Antibody Fv design against peroxisomal protein 2

The target is peroxisomal protein 2 from Schizosaccharomyces pombe.

Target sequence: MTHNTMLQRFNGLLEPTHLYIVSVVAYSACNRPDKISGIAKEAMEHVGPSIYPKLREALVKSSPLVGFPRTINSLREMTTNIPPPFPDEFARAADADIDTGKRGKIYFEKTYGKVTQRVLRSMQSSSLDLANIALDYAYGKVLSFNEVVSPLETSLMIIAALVPQDVNPQLRGHLKGALNHGATKEQVMSARNIALEISKECGIQFKGDIETL

Starting Fv, numbered sequentially along each chain: VH: EVQLVQSGAEVKKPGSSVKVSCKASGGTFSDYAISWVRQAPGQGLEWMGVIIPIFGTANYAQKFQGRVTITADESTSTAYMELSSLRSEDTAVYYCARDLWFGEDAFDIWGQGTLVTVSS VL: NFMLTQPHSVSESPGKTVTISCTRSSGSIADNYVQWYQQRPGSAPTTVIYEDNQRPSGVPDRFSGSIDSSSNSASLTISGLKTEDEADYYCQSYDSSNHEWVFGGGTKLTVL

Here is the predicted structure of the unmutated complex.
Amino acid sequence: MTHNTMLQRFNGLLEPTHLYIVSVVAYSACNRPDKISGIAKEAMEHVGPSIYPKLREALVKSSPLVGFPRTINSLREMTTNIPPPFPDEFARAADADIDTGKRGKIYFEKTYGKVTQRVLRSMQSSSLDLANIALDYAYGKVLSFNEVVSPLETSLMIIAALVPQDVNPQLRGHLKGALNHGATKEQVMSARNIALEISKECGIQFKGDIETL
Amino acid sequence: EVQLVQSGAEVKKPGSSVKVSCKASGGTFSDYAISWVRQAPGQGLEWMGVIIPIFGTANYAQKFQGRVTITADESTSTAYMELSSLRSEDTAVYYCARDLWFGEDAFDIWGQGTLVTVSS
Amino acid sequence: NFMLTQPHSVSESPGKTVTISCTRSSGSIADNYVQWYQQRPGSAPTTVIYEDNQRPSGVPDRFSGSIDSSSNSASLTISGLKTEDEADYYCQSYDSSNHEWVFGGGTKLTVL
């Protein structure tokens, strides 16, 4: 009763696996790697050791959004404070046999639907290279790999990574994109609200209201 | 509550320029784009261009390329549209509209319009 | 580089239903979302339908939007017509090839 576990704190907002994915990524994006091992320990106690590789993959997948330095520190906190229950592996080893650029394009198109070309044009108008890097690297190699963390779980993770960064235009696209990947409106809003509460706890200052559906 | 308030009506001579302002209140200015749309008397709506403050870039309809300049001042939450080398055919009401550019296709908030009359 | 063609005018009696068409000249109407705007005389346009079939808050549910790929057109349907619905209506869609917004020519709705 005296512990304020993530499960107690956010009771009923998300199923436990989704809650723990959103939580570790939100704290990582807030530059609070010190919070992650406690959450991972809670997750393993409640869900079991099989959640550990999911949380690791969610943090890895967050790296194009959160940045490598914060992601590295977050993963280190997890591994140094909790012995991994399984050997680490190259999760994307089979990607050597496929066209990840095409996979990423399909994933990007599903995320944005009919607004895909407008979004792509906007990125290209700032930098052709950045638009290509986003498609080939962020979507192709990272986000569109869904063998460990599903498209729905990935979309909730993206929301958790973006809320602390105060980037409403990108968040708006991914709130709607999460619906396209099979999330319910309730799941999307819960992920957004959990990340917002974590951001406030971490002292994040926002320019204005954070986007909703 | 977001509102777009435009500058007042103008009367211009052919060959001159006009600069119309569009001040946004409410919301976060940099989170949205501002599109400009004009309407000649008795005619339909015609898109002129957009400013996307998060990218600091403007895109123009091909018809207006070279004559229109769209800018934004984030510190005052104001967008501007300047049309040069005015002709009588440029007599129109000029609207700004909030464009949700990322993630949604909608012009959800429109300014009240600014009449520009180009008289010979 | 496409055009959106609307009938110049339509009319119908109060309480009845009207449909305003918006036909795309090249490429598929389904490739890009369609919006609908209402403009009363002397007023700025307001959005009545966005993203094919979505209503902004405050727009009555008697306004609906649809897409017909076989005729390459979008439609605005207004049921239970009221005299306050008398206005000009414009469809709009994005031209991905030229990176421009395209408006239809407009339809004057008269409620007799």

All structures and outcomes described here are computed predictions rather than measurements.

1. Heavy-chain Asp31Ser with light-chain Ser96Tyr gives a far poorer predicted binder. In the starting design, Asp31 in CDR-H1 hydrogen-bonds to target Asn168 and rests against Pro169, while Ser96 in CDR-L3 touches target Gln117. The variant cannot be placed on the target with confidence, so its contacts offer no explanation, and neither substitution can be blamed alone. The starting design is kept.

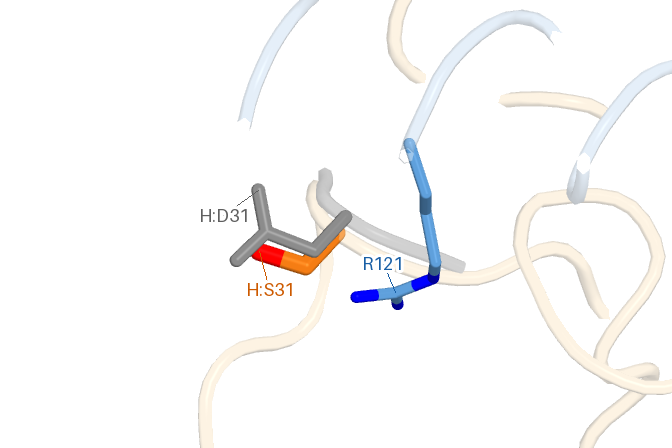
Heavy-chain Asp31Ser and target Arg121, with the old binder overlaid on the new pose, the old side chain in gray, the new one in orange and the target in blue. Here and below, any dashes link polar atoms that lie close in one sampled model; the text goes by what most predictions agree on, which may be fewer bonds.

2. With heavy-chain Thr28Arg/Glu104Tyr/Ala106Tyr/Ile109Tyr, the modelled interface improves. Arg28 in CDR-H1 keeps threonine's contact with target Lys207 and adds a salt bridge to target Asp166. In CDR-H3, Glu104 lies against target Lys176, whereas tyrosine also reaches Arg172, plausibly because a broad ring fits well along long basic side chains. Backbone hydrogen bonds also appear between heavy-chain Trp101 and target Arg172, and between heavy-chain Gly103 and target Lys176. Positions 106 and 109 make no consistent contact before or after. The gain belongs to the whole set, which becomes the best design so far.

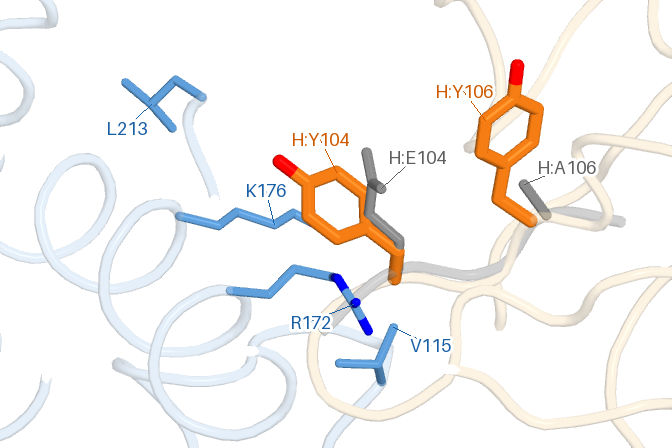
Heavy-chain Glu104Tyr/Ala106Tyr with target Val115, Arg172, Lys176 and Leu213.

3. Heavy-chain Asp99Glu/Leu100Pro leaves predicted binding about the same. The longer acid at CDR-H3 position 99 preserves the salt bridge to target Arg118, and proline settles against target Arg172, which leucine only grazes. Elsewhere, heavy-chain Asp31 gains contact with target Pro169 while light-chain Ser96 loses target Gln117. These shifts may cancel out, and the pair is not retained.

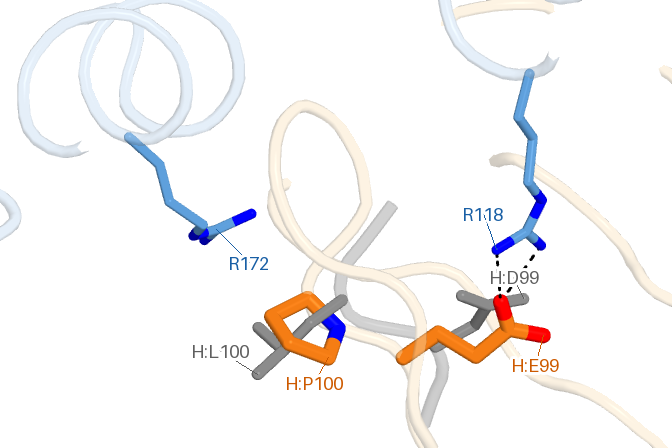
Heavy-chain Asp99Glu/Leu100Pro with target Arg118 and Arg172.

4. Heavy-chain Arg28Lys is level by the score with the best design so far. Like arginine, lysine forms the salt bridge to target Asp166 and lies against target Lys207. This suggests that the site needs a positive charge on a long side chain more than the guanidinium group itself. Arg28 stays.

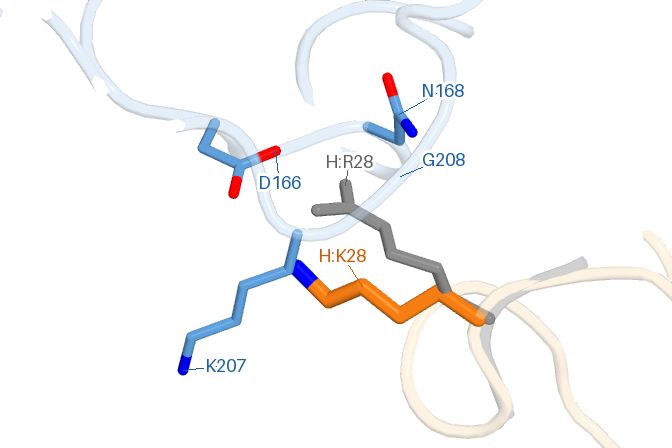
Heavy-chain Arg28Lys with target Asp166, Asn168, Lys207 and Gly208.

5. After heavy-chain Arg28Gln/Asp105Met, predicted binding is weaker. Gln28 still touches target Lys207 and hydrogen-bonds to its backbone, but the salt bridge to Asp166 is gone. In CDR-H3, Met105 keeps aspartate's contact with target Val115 and leans on Arg118 without pairing with its charge. Losing these ionic interactions is the likely cost, although the trial cannot divide it between the positions. Both substitutions are dropped.

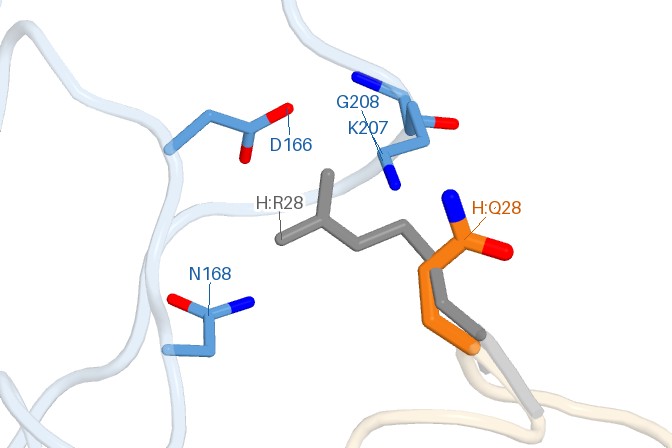
Heavy-chain Arg28Gln with target Asp166, Asn168, Lys207 and Gly208.

6. Heavy-chain Ala33Thr is slightly inferior by the score. Alanine at this CDR-H1 position has no lasting contact with the target, and threonine only brushes target Arg118. Heavy-chain Tyr104 even gains a backbone hydrogen bond to that arginine, so the contacts do not explain the small decline. Ala33 is kept.

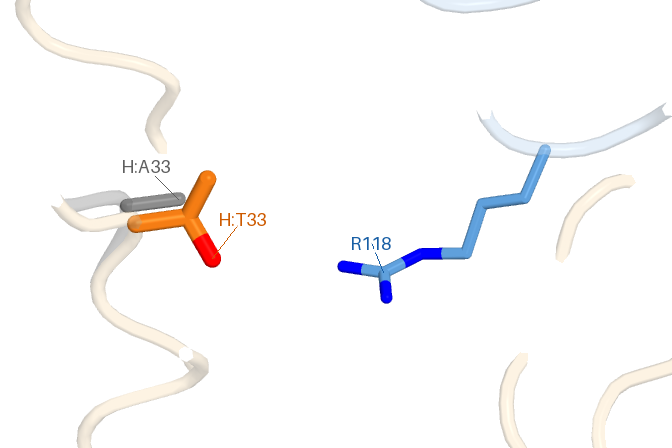
Heavy-chain Ala33Thr with target Arg118.

7. With heavy-chain Leu100Glu, the modelled interface deteriorates. Glutamate engages target Arg172 more closely than leucine does, including through a backbone hydrogen bond, but it brings a negative charge near target Glu211. The surrounding contacts also rearrange. Despite some new hydrogen bonds, heavy-chain Asp99 loses its salt bridge to target Arg118 and heavy-chain Phe102 loses contact with target Tyr112. Repulsion and a disturbed CDR-H3 probably outweigh the additions, and Leu100 stays.

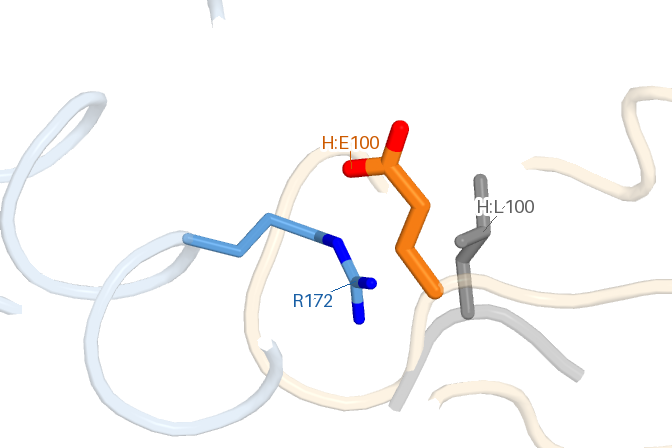
Heavy-chain Leu100Glu with target Arg172.

8. Heavy-chain Trp101Tyr/Phe102Trp with light-chain His99Tyr makes a better predicted binder. Phe102 in CDR-H3 sits among target Tyr112, Val119, Pro169 and Gln170, all in helices. Tryptophan keeps those neighbors, extends to Ser122 and Met123, and hydrogen-bonds to Tyr112, as an indole can and a phenyl ring cannot. Heavy-chain Tyr101 stays against target Pro169 but lacks the earlier backbone hydrogen bond to Arg172, while heavy-chain Tyr104 gains one to target Arg118. In CDR-L3, Tyr99 touches target Arg121 without histidine's hydrogen bond. Fuller packing by Trp102 is a plausible reason for the gain, though it is not tested alone. This becomes the best design so far.

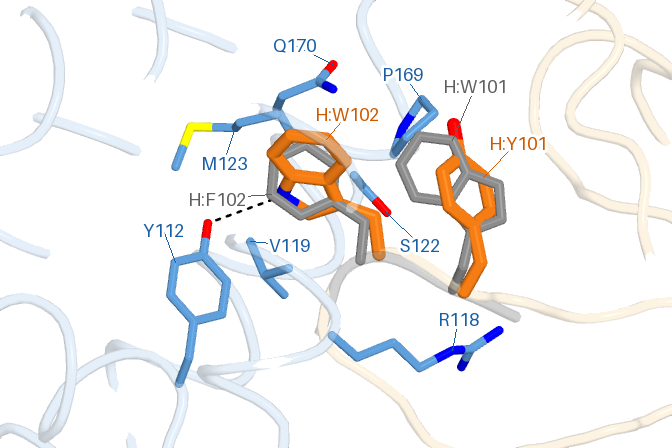
Heavy-chain Trp101Tyr/Phe102Trp with target Tyr112, Arg118, Val119, Ser122, Met123, Pro169 and Gln170.

9. Heavy-chain Thr57Ala with light-chain Tyr99His makes no real difference to predicted binding. Position 57 in CDR-H2 only skims target Ser125 with either side chain, and histidine rests on target Arg121 as tyrosine does. Neither substitution is adopted, but the result hints that the previous gain comes mainly from the heavy-chain pair.

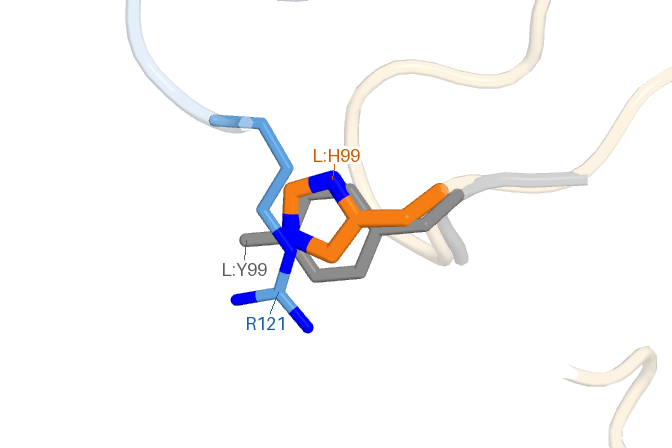
Light-chain Tyr99His with target Arg121.

10. Heavy-chain Arg28Ser with light-chain Tyr99His is a slightly poorer predicted binder. Arg28 pairs with target Asp166 and lies along Lys207 and Gly208, whereas the short serine holds none of these contacts. His99 still meets target Arg121. Since the same histidine is tolerated in trial 9, losing Arg28 is the likelier cause. The variant is set aside.

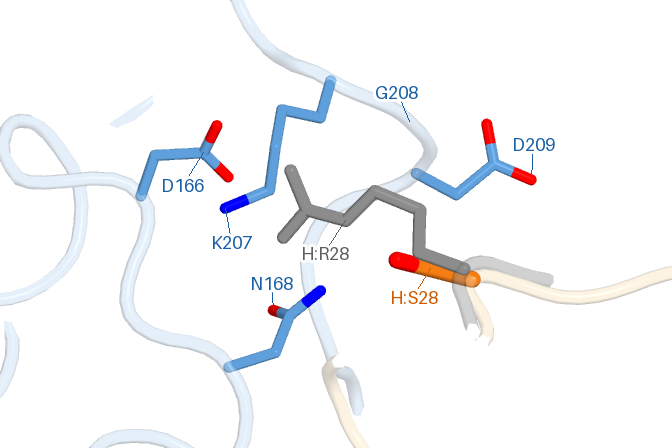
Heavy-chain Arg28Ser with target Asp166, Asn168, Lys207, Gly208 and Asp209.

11. Heavy-chain Gly27Tyr/Phe55Gly/Thr57Ala with light-chain Asn32His is slightly superior by the score. Position 27 in CDR-H1 makes no consistent contact either way, and the smaller CDR-H2 residues at 55 and 57 give up faint contacts with target Ser126 and Ser125. In CDR-L1, His32 grazes target Gln117 as well as Lys114, which asparagine already brushes. Heavy-chain Trp102 loses its packing against target Tyr112. These contacts do not account for the small gain, but all four substitutions enter the best design so far.

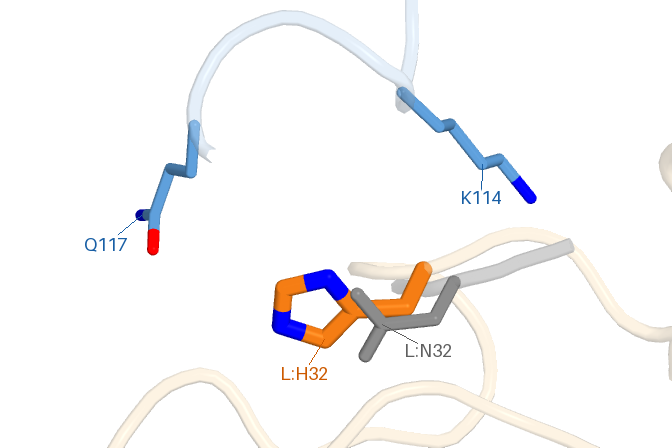
Light-chain Asn32His with target Lys114 and Gln117.

12. With light-chain Asp31Trp, predicted binding is essentially unchanged. Both residues make only glancing contact with target Lys114, so the large ring apparently finds little to cover at this edge of CDR-L1. A new backbone hydrogen bond between heavy-chain Tyr101 and target Arg118 brings no evident benefit, and the aspartate stays.

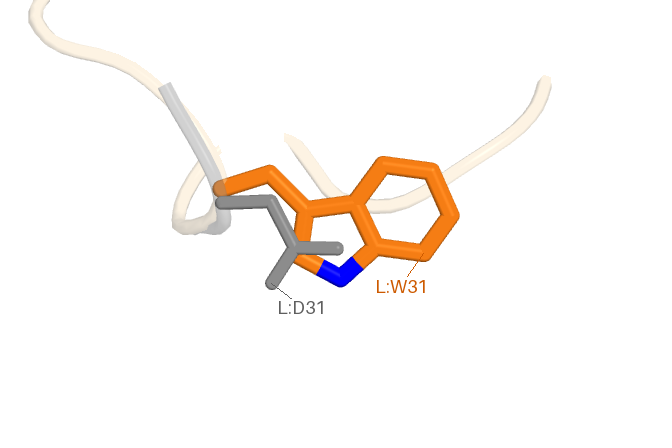
Light-chain Asp31Trp, with no target residue near enough to draw.

13. Heavy-chain Leu100Ile with light-chain His32Asn/Tyr99His is about equal by the score. Isoleucine stays against target Arg172 but lacks the backbone hydrogen bond that Leu100 now makes there. Asn32 remains at the fringe of target Lys114, and His99 adds a hydrogen bond to target Arg121. Heavy-chain Asp105 gains contact with target Val115, while heavy-chain Tyr104 loses its backbone bond to target Arg118. The exchanges seem to balance, and none is carried forward.

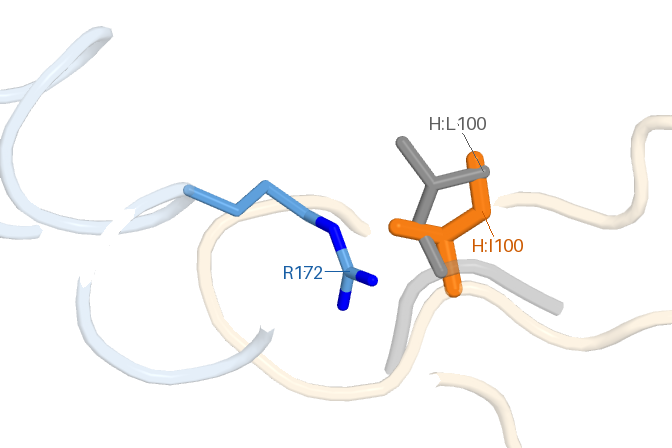
Heavy-chain Leu100Ile with target Arg172.

14. Light-chain Tyr99His alone gives an equivalent predicted binder. Both rings lie against target Arg121, and histidine also hydrogen-bonds to it. With the substitution isolated, the extra bond shows no clear advantage, perhaps because it merely replaces bonds to water. Tyr99 is kept.

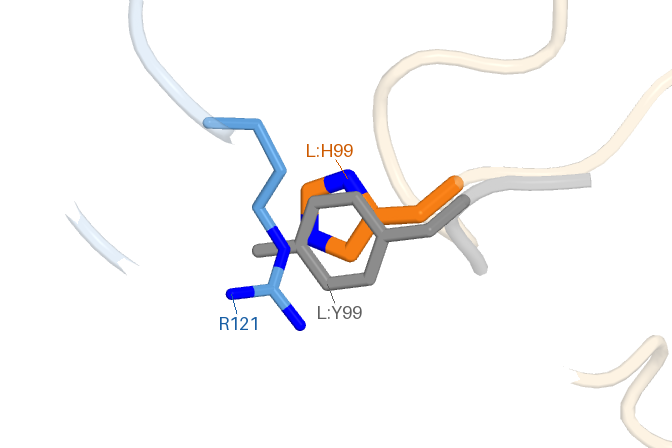
Light-chain Tyr99His beside target Arg121.

15. With light-chain Asp31Ser/His32Asn/Tyr99His, predicted binding holds about steady. Ser31 and Asn32 only skim target Lys114, like the residues they replace, and His99 again hydrogen-bonds to target Arg121. Light-chain Ser96 gains a backbone bond to that arginine and heavy-chain Asp105 meets target Val115, but heavy-chain Trp102 loses target Met123. These CDR-L1 positions appear tolerant, and the substitutions are not taken up.

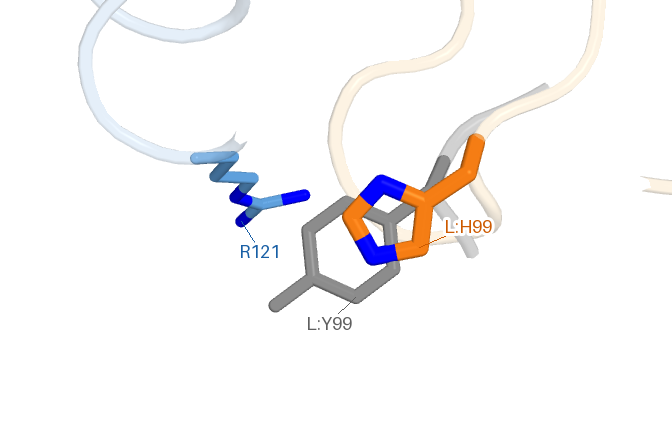
Light-chain Tyr99His shown with target Arg121.

The best design overall comes from trial 11 and is a far better predicted binder than the start, with a confidently modelled interface. It carries heavy-chain Gly27Tyr/Thr28Arg/Phe55Gly/Thr57Ala/Trp101Tyr/Phe102Trp/Glu104Tyr/Ala106Tyr/Ile109Tyr and light-chain Asn32His/His99Tyr.

Final sequence: VH: EVQLVQSGAEVKKPGSSVKVSCKASGYRFSDYAISWVRQAPGQGLEWMGVIIPIGGAANYAQKFQGRVTITADESTSTAYMELSSLRSEDTAVYYCARDLYWGYDYFDYWGQGTLVTVSS VL: NFMLTQPHSVSESPGKTVTISCTRSSGSIADHYVQWYQQRPGSAPTTVIYEDNQRPSGVPDRFSGSIDSSSNSASLTISGLKTEDEADYYCQSYDSSNYEWVFGGGTKLTVL

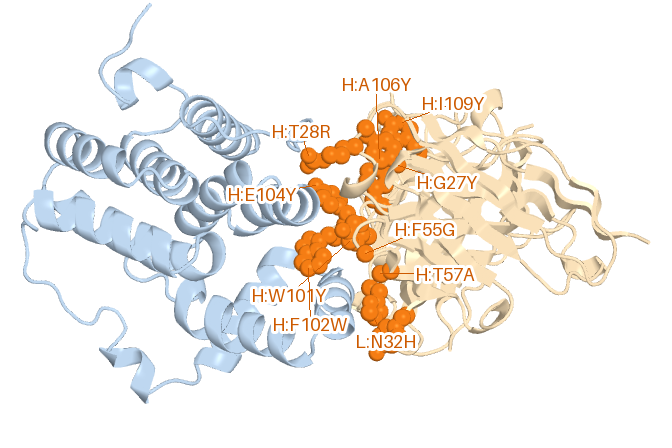
The whole final complex, with the target in pale blue, the binder in pale orange and side chains that differ from the start as orange spheres.

Against this target, the predictions favor an aromatic CDR-H3 surrounded by complementary charges. On the heavy chain, that means tryptophan at 102 among target Val119, Met123 and Pro169, tyrosine at 101 beside Pro169, and tyrosine at 104 along Arg172 and Lys176, although these are supported only in combinations. The predictions also favor arginine or lysine at heavy-chain 28 for target Asp166, and an acid at heavy-chain 105 for target Arg118.

Several starting residues complete the modelled interface. Heavy-chain Asp31 hydrogen-bonds to target Asn168, and light-chain Ser96 to target Gln117. Light-chain Glu51 and Asp52 pair with target Lys176 and Lys114, while light-chain Tyr33, Tyr94 and Trp101 cover the stretch from target Lys114 to Arg118, though no trial varies these acids and aromatics. There is more freedom at light-chain 31 and 32, and light-chain 99 accepts histidine or tyrosine.

The predictions disfavor glutamate at heavy-chain 100, near target Glu211, where nonpolar leucine, isoleucine and proline are all tolerated. They also disfavor removing the charges at heavy-chain 28 and 105 together and, most strongly, combining heavy-chain Asp31Ser with light-chain Ser96Tyr.